The target was flagellum biosynthesis repressor protein FlbT 1 from Rhodobacterales, in this sequence: MALKITLKPHERMVVNGCVIRNSDRRHVLMIENRADVVRGEDLLGEDIPATPVKEAYFLIQTALIQPDLRSVLVPKIQTRLVDIATIYSVHMTDGVFEAANFVAVHDFYKAMAALRALMRHEEEVQATLDAQLERDTPQAPLAGVLAPGAEPELAGE

The starting design was a 64-residue minibinder: SRAERRQAILDFMKANKFKLETDEDVEGAKALVRAARRVGDPKLAKKAINFYRYIKLKVILIKQ

Predicted complex (target, then binder):
């Protein structure tokens, strides 16, 4: 069964570790065989505010895209995942252990998928925290982070 | 000097990001934001605020 993907102008996706960036027009692609596809909404940029899980996710994303860096990144990723597992409660850590197992066999696509639910949880907690930080910090948080739909925006490569 | 204070704040954040995990550490990170603002470097202040957000989030998640 073919997979139909609609790309917005300038939208990026990753297919089997290969980064594809659309041109200035909307295009529809048909992926006719099995492929590991990461849509632009699941890609992180360097300017997204960091959380423990988002940092690990970005390192795994980098390892997916840049095989030359894997020997350096895999140990670093595993260290970050151990730290995450020791910080959070045991019922929050299933995805962390799954991601670690996938990283160990260089399945960075599945490792990224394993962390997405925990990233969504962090985002929910962060939203509450950001409202509280507006009252407690000497300076307001970044205004651009507050825009509706801004979360999918990727600024860097 | 001002440049030395800027670098000391940057070095502190880099060295301690993964170590800090207590309520006392959250208060320290908040104080670091104030110190960064006194340097007068807007980019440094923004980094200190992001560091504080990171530490505060981690402490909240630990307590769940």
């Amino acid at each position: 069964m073919a997979l139909k993907i609609t790309l917005k102008p300038h939208e990026r996706m990753v297919v089997n570790g290969c980064v594809i960036r659309n041109s200035d027009r909307r295009h529809v692609l048909m992926i006719e065989n099995r492929a590991d596809v990461v849509r632009g909404e699941d890609l992180l940029g360097e300017d997204i505010p960091a959380t423990p899980v988002k940092e690990a996710y970005f390192l795994i994303q980098t390892a997916l895209i840049q095989p030359d860096l894997r020997s350096v990144l895999v140990p670093k990723i595993q260290t970050r995942l151990v730290d995450i597992a020791t910080i959070y409660s045991v019922h929050m850590t299933d995805g962390v252990f799954e991601a670690a197992n996938f990283v160990a066999v260089h399945d960075f696509y599945k490792a990224m998928a394993a962390l997405r639910a925990l990233m969504r949880h962090e985002e929910e907690v962060q939203a509450t925290l950001d409202a509280q930080l507006e009252r407690d910090t000497p300076q307001a948080p970044l205004a651009g982070v507050l825009a509706p739909g801004a979360e999918p925006e990727l600024a860097g490569e | 000097s001002r440049a030395e204070r800027r670098q000391a704040i940057l070095d502190f954040m880099k060295a301690n990001k993964f170590k800090l995990e207590t309520d006392e550490d959250v208060e320290g990170a908040k104080a670091l934001v104030r110190a960064a603002r006194r340097v007068g470097d807007p980019k440094l202040a923004k980094k200190a605020i992001n560091f504080y957000r990171y530490i505060k989030l981690k402490v909240i998640l630990i307590k769940q």

The site included target residues Ala50 to Glu55, a nearby patch with Arg80, Ile87 and Tyr88, and a helical stretch from His121 to Asp136 that ran on into a loop. It mixed nonpolar side chains, such as Val125, Leu129 and Leu133, with acidic ones, such as Glu55 and Asp130. The binder met it mainly through helix 3, with further contacts from helices 1 and 2.

All structures and effects on binding described here were computed, not measured. Each step made a substitution in the best design so far, the incumbent, and was judged against it.

## Step 1: Phe18Lys

Phe18Lys was predicted to be damaging. In binder helix 1, the phenylalanine had rested against target Arg80, whereas the lysine variant could not be placed reliably on the target. An aromatic ring is a good partner for arginine, and replacing it with another positive charge probably spoiled that pairing.

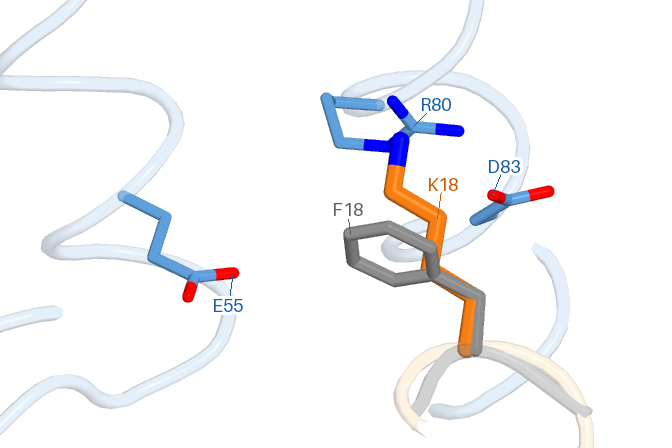
Phe18Lys, laid onto the earlier design's pose, with the old side chain gray, the new one orange and target Glu55, Arg80 and Asp83 blue. In every panel, a dashed line is a polar contact in that particular model; the text follows the consensus of the predictions, so the two can differ.

## Step 2: Glu21Thr

Glu21Thr brought a predicted gain and was carried forward in the new incumbent. The position lay in a binder loop, where neither glutamate nor threonine kept up any contact with the target. The substitution removed a negative charge, but the contacts did not explain the improvement.

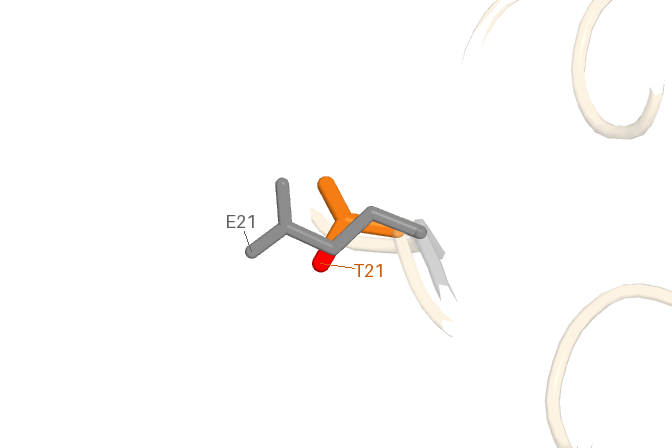
Glu21Thr, with no target residue near enough to be drawn.

## Step 3: Tyr54Met

Tyr54Met was predicted to diminish binding greatly. From binder helix 3, the tyrosine had lain against target Ala50, Thr51, Pro52 and Glu55 and formed a hydrogen bond to Glu55. With methionine, no dependable arrangement of the complex emerged. Its flexible side chain offers neither a flat ring nor a hydroxyl, and either absence could have mattered.

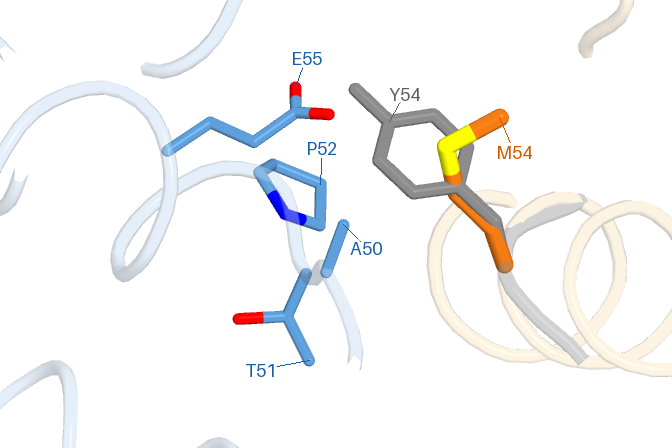
Tyr54Met, laid onto the earlier design's pose, with target Ala50, Thr51, Pro52 and Glu55.

## Step 4: Leu61Arg

A large predicted loss followed Leu61Arg. Near the end of binder helix 3, the leucine had nestled among target Ile87, Tyr88 and Val125, and the arginine variant's placement was uncertain. Burying a charged group in such nonpolar surroundings means stripping away its water, a likely source of the penalty.

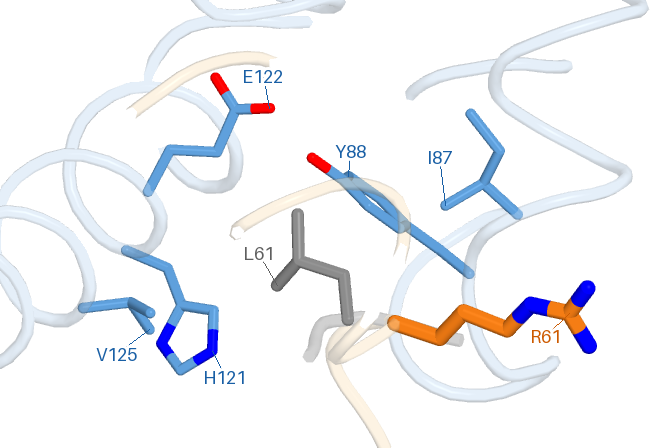
Leu61Arg among target Ile87, Tyr88, His121, Glu122 and Val125.

## Step 5: Leu57Met

Leu57Met was predicted to be severely damaging. This helix 3 leucine had touched target Thr51 and Val125, spanning separate segments of the site, and methionine left the binder without a well-defined position. Since both side chains are hydrophobic and similar in size, the result suggested a need for leucine's branched shape.

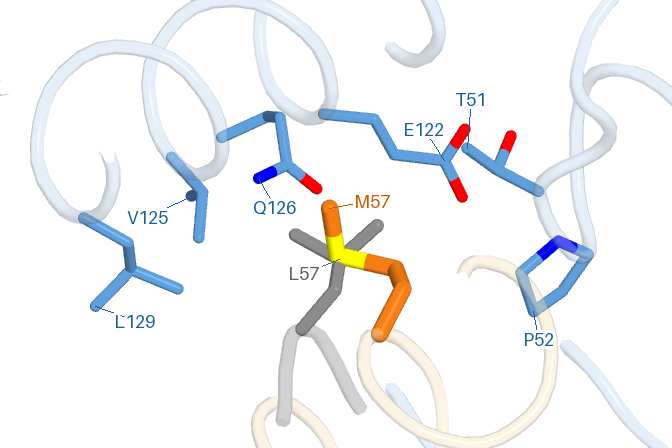
Leu57Met with surrounding target residues, including Thr51, Glu122, Val125 and Gln126.

## Step 6: Tyr52Ala

Tyr52Ala gave a predicted loss. The binder's tyrosine, also in helix 3, had leaned on target Leu133, but the alanine variant yielded no trustworthy model of the complex. A methyl group was presumably too short to cover the nonpolar surface that the ring had reached.

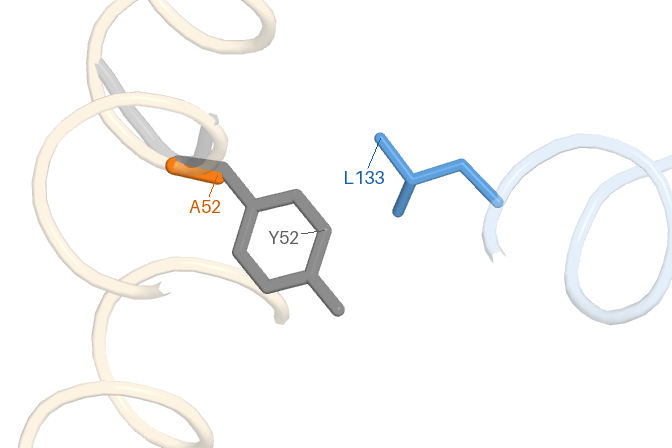
Tyr52Ala, laid onto the earlier design's pose, beside target Leu133.

## Step 7: Arg37Lys

Arg37Lys was predicted to be tolerated, and the incumbent stayed. In this background, neither residue at the helix 2 position engaged the target consistently, although the binder shifted with the substitution. Keeping the charge at a loosely involved position apparently cost little.

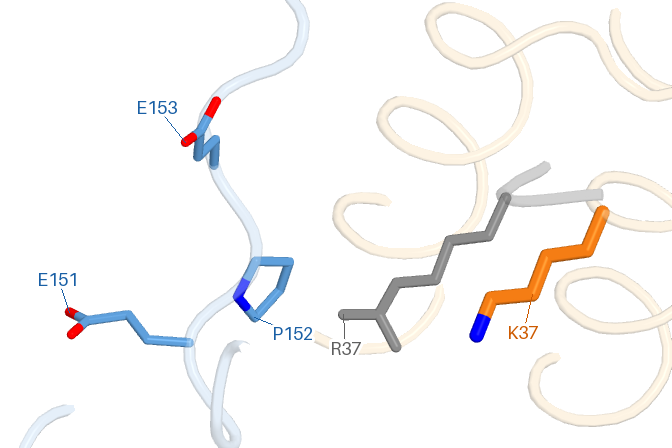
Arg37Lys near target Glu151, Pro152 and Glu153.

## Step 8: Lys17Leu

Lys17Leu was predicted to diminish binding. The lysine in binder helix 1 had formed a salt bridge with target Glu55. Leucine instead met target Ile48 and Pro49, and the binder moved, bringing its Lys47 against Ile48 and its Tyr54 against Pro49. Binder Tyr54 also lost touch with target Ala50 and Glu55, hydrogen bond included. The new nonpolar contacts seemed a poor exchange for the polar network around Glu55.

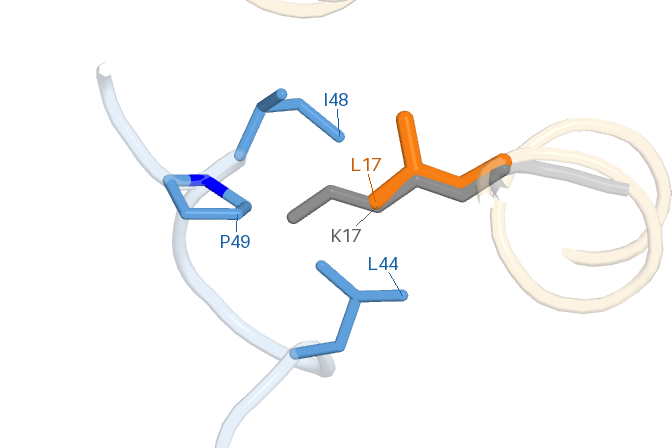
Lys17Leu, with the old binder laid onto the new pose, near target Leu44, Ile48 and Pro49.

## Step 9: Arg34Trp

Arg34Trp left predicted binding about the same and was not retained. The arginine in binder helix 2 had had no regular partner, while tryptophan reached target Thr137, Pro138 and Ala140. Binder Val33 and Arg37 also came against target Thr137, with Arg37 hydrogen-bonding to its backbone. Extra contact with this target loop was thus not enough for a predicted gain.

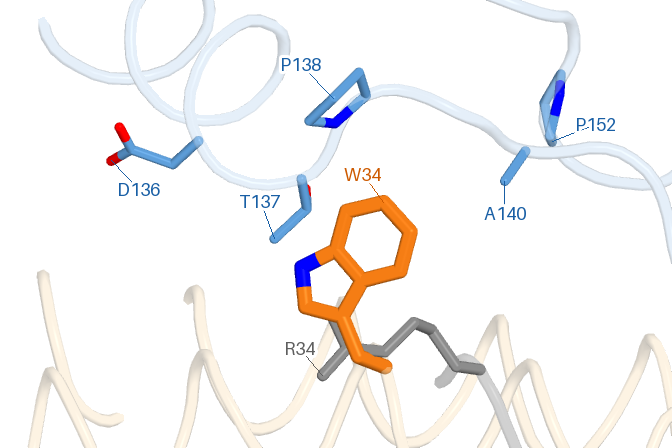
Arg34Trp with target Asp136, Thr137, Pro138, Ala140 and Pro152.

## Step 10: Tyr54His

Tyr54His caused a steep predicted loss. The tyrosine had fitted against target Ala50, Thr51, Pro52 and Glu55, but the histidine variant found no convincing seat. Histidine is aromatic and can form hydrogen bonds, yet its shorter side chain probably could not cover this patch while reaching Glu55.

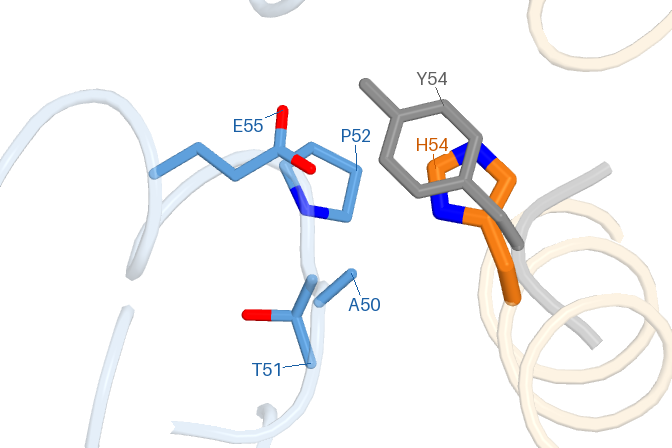
Tyr54His beside target Ala50, Thr51, Pro52 and Glu55.

## Step 11: Lys56Arg

Lys56Arg was predicted to boost binding greatly, and Glu21Thr/Lys56Arg became the incumbent. The lysine in binder helix 3 had simply lain along target Leu129. Arginine kept that contact and added a salt bridge to target Asp130, with hydrogen bonds to target Gln126 and the backbone of Leu129. Its broad guanidinium group can serve several acceptors at once, which plausibly explained its advantage at equal charge.

Elsewhere, binder Ile49 met target Leu133, and binder Val33 and Arg37 engaged target Thr137, while binder Lys58 parted from target Pro52. Similar Thr137 contacts had appeared without benefit in step 9, making the arginine's own bonds the likelier cause.

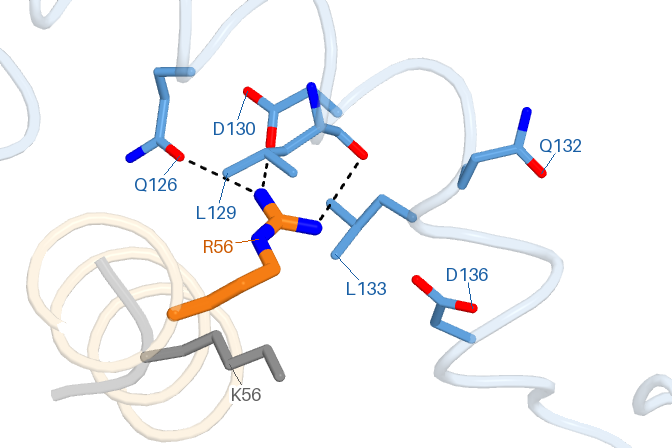
Lys56Arg with nearby target residues, including Gln126, Leu129, Asp130 and Leu133.

## Step 12: Arg37Tyr

Arg37Tyr was predicted to be highly damaging. In the new incumbent, binder Arg37 hydrogen-bonded to the backbone of target Thr137 and Pro138 and touched Gln139. Tyrosine held no lasting contact. The binder shifted, separating its Lys30 and Tyr52 from target Asp136 and its Ile49 from target Leu133. A long, flexible, positive side chain may suit this position better than a ring, although lysine had been tried only when the position was disengaged.

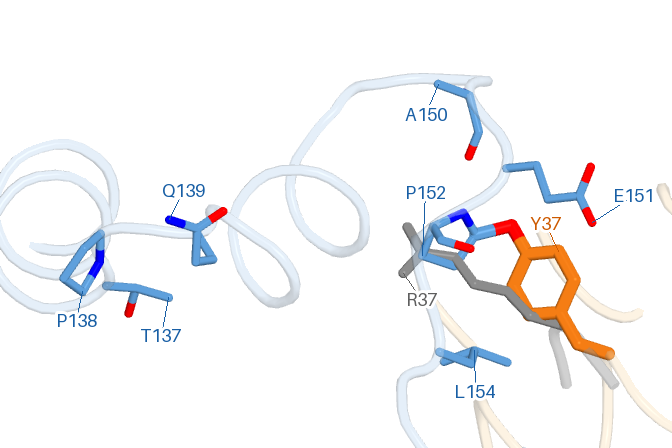
Arg37Tyr near target residues including Thr137, Pro138 and Gln139.

## Step 13: Tyr54Ser

With Tyr54Ser, predicted binding fell sharply. The tyrosine's contacts with target Ala50, Thr51, Pro52 and Glu55 gave way to a complex too uncertain to interpret. Serine retains a hydroxyl but holds it close to the backbone, probably out of reach of Glu55 and with no ring to fill the space between.

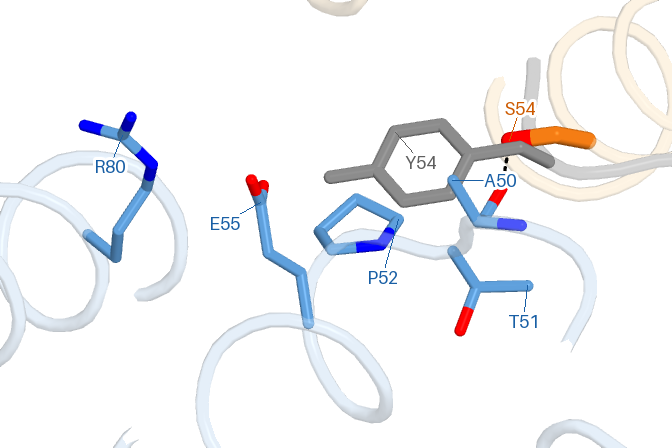
Tyr54Ser with target Ala50, Thr51, Pro52, Glu55 and Arg80.

## Step 14: Tyr54Phe

Tyr54Phe produced a large predicted loss. The ring still met target Ala50, Thr51, Pro52 and Glu55, but the hydrogen bond to Glu55 was gone. The binder also moved, losing the contact of its Lys30 with target Asp136, that of its Val33 with target Thr137, and the bond from its Arg37 to the Thr137 backbone. Because only the hydroxyl had been removed, this was the clearest sign that its bond helped to orient the binder.

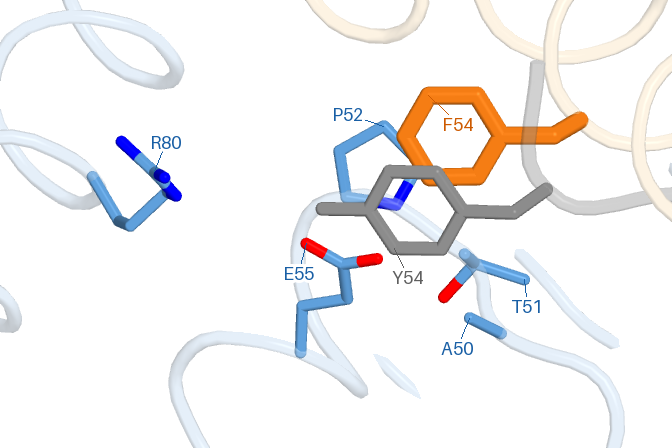
Tyr54Phe with target Ala50, Thr51, Pro52, Glu55 and Arg80.

## Step 15: Phe18Lys

Phe18Lys, now made in Glu21Thr/Lys56Arg, was predicted to be strongly damaging. Lysine gave up the ring's contact with target Arg80 and formed a salt bridge with target Asp83. In the shifted complex, binder Asn50 reached target Pro49, but helix 2 lost contacts with target Asp136 and Thr137. The new ion pair apparently could not replace the aromatic contact.

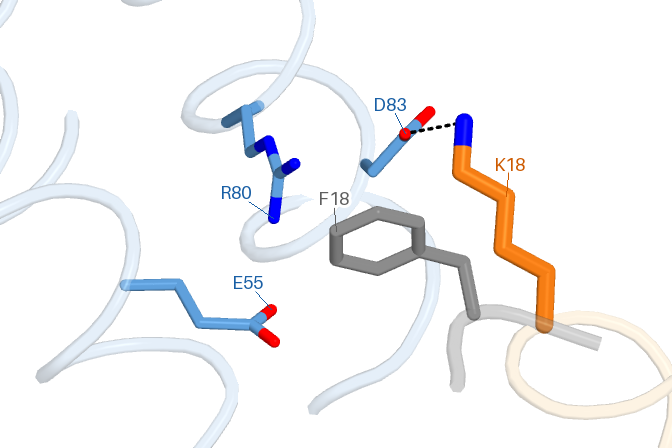
Phe18Lys beside target Glu55, Arg80 and Asp83.

## Step 16: Phe18Tyr

Phe18Tyr was predicted to be advantageous and joined the incumbent. Tyrosine preserved the contact with target Arg80 while also touching target Glu55 and hydrogen-bonding to it. Binder Lys58 regained target Pro52, and binder Leu61 reached target Glu122. The benefit probably came from adding a polar bond without sacrificing the ring.

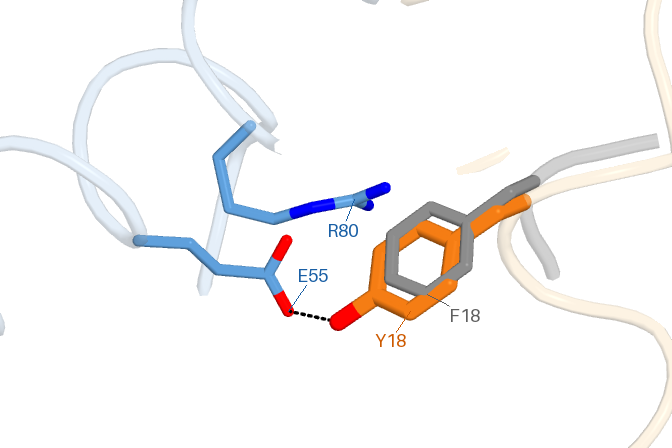
Phe18Tyr beside target Glu55 and Arg80.

## Step 17: Arg38His

Arg38His was predicted to be neutral and was not adopted. The arginine in binder helix 2 had rested on Glu153 and Ala155, near the end of the target chain, whereas histidine made no persistent contact. These peripheral interactions seemed to contribute little.

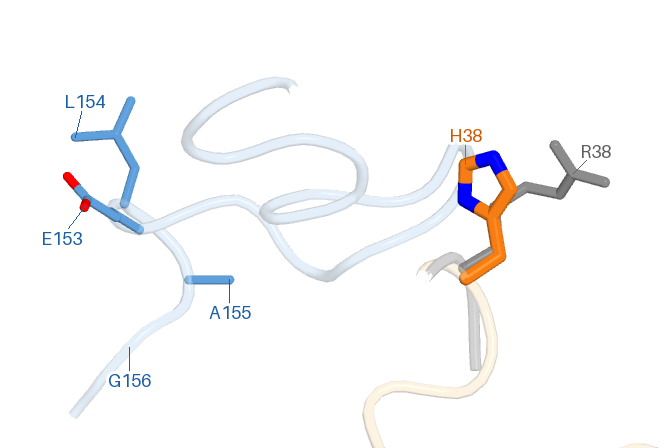
Arg38His near target Glu153, Leu154, Ala155 and Gly156.

## The resulting design

The best design overall was Phe18Tyr/Glu21Thr/Lys56Arg, with a confidently modelled interface and a large predicted gain over the start.

Its sequence was: SRAERRQAILDFMKANKYKLTTDEDVEGAKALVRAARRVGDPKLAKKAINFYRYIRLKVILIKQ

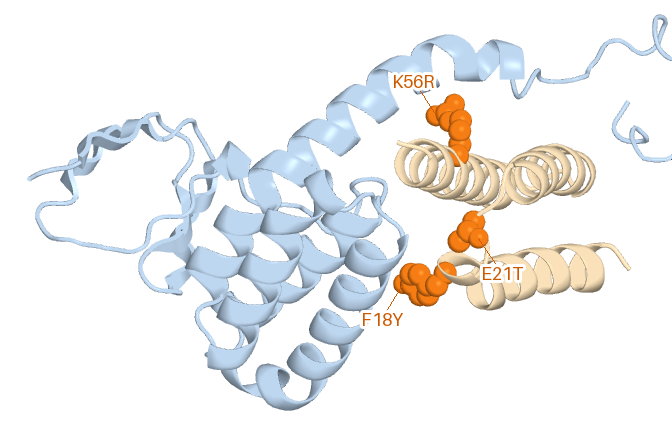
The whole final complex, with the target pale blue, the binder pale orange and the side chains of Phe18Tyr/Glu21Thr/Lys56Arg as orange spheres.

## What the target asked of a binder

The predictions favored an interface carried by binder helix 3. Position 54 needed tyrosine, with its ring against target Ala50 to Pro52 and its hydroxyl on target Glu55. Leucine suited binder positions 57 and 61, near target Val125, and tyrosine at 52 covered target Leu133. Arginine at 56, reaching target Gln126, Leu129 and Asp130, gave the largest predicted gain.

In helix 1, the predictions favored Lys17 and Tyr18, which joined Tyr54 around target Glu55, with the ring at 18 also meeting target Arg80. Threonine was preferred to glutamate at binder position 21, for no evident structural reason. Helix 2 accepted Arg34Trp, Arg37Lys and Arg38His in the backgrounds tried, but not Arg37Tyr.

The changes to avoid were those that removed a polar partner of target Glu55, took the ring from binder position 18 or 52, or put a positive charge at 61. Even conservative substitutions such as Leu57Met and Tyr54Phe carried large predicted losses, so the core appeared to demand an exact fit of shape and hydrogen bonding.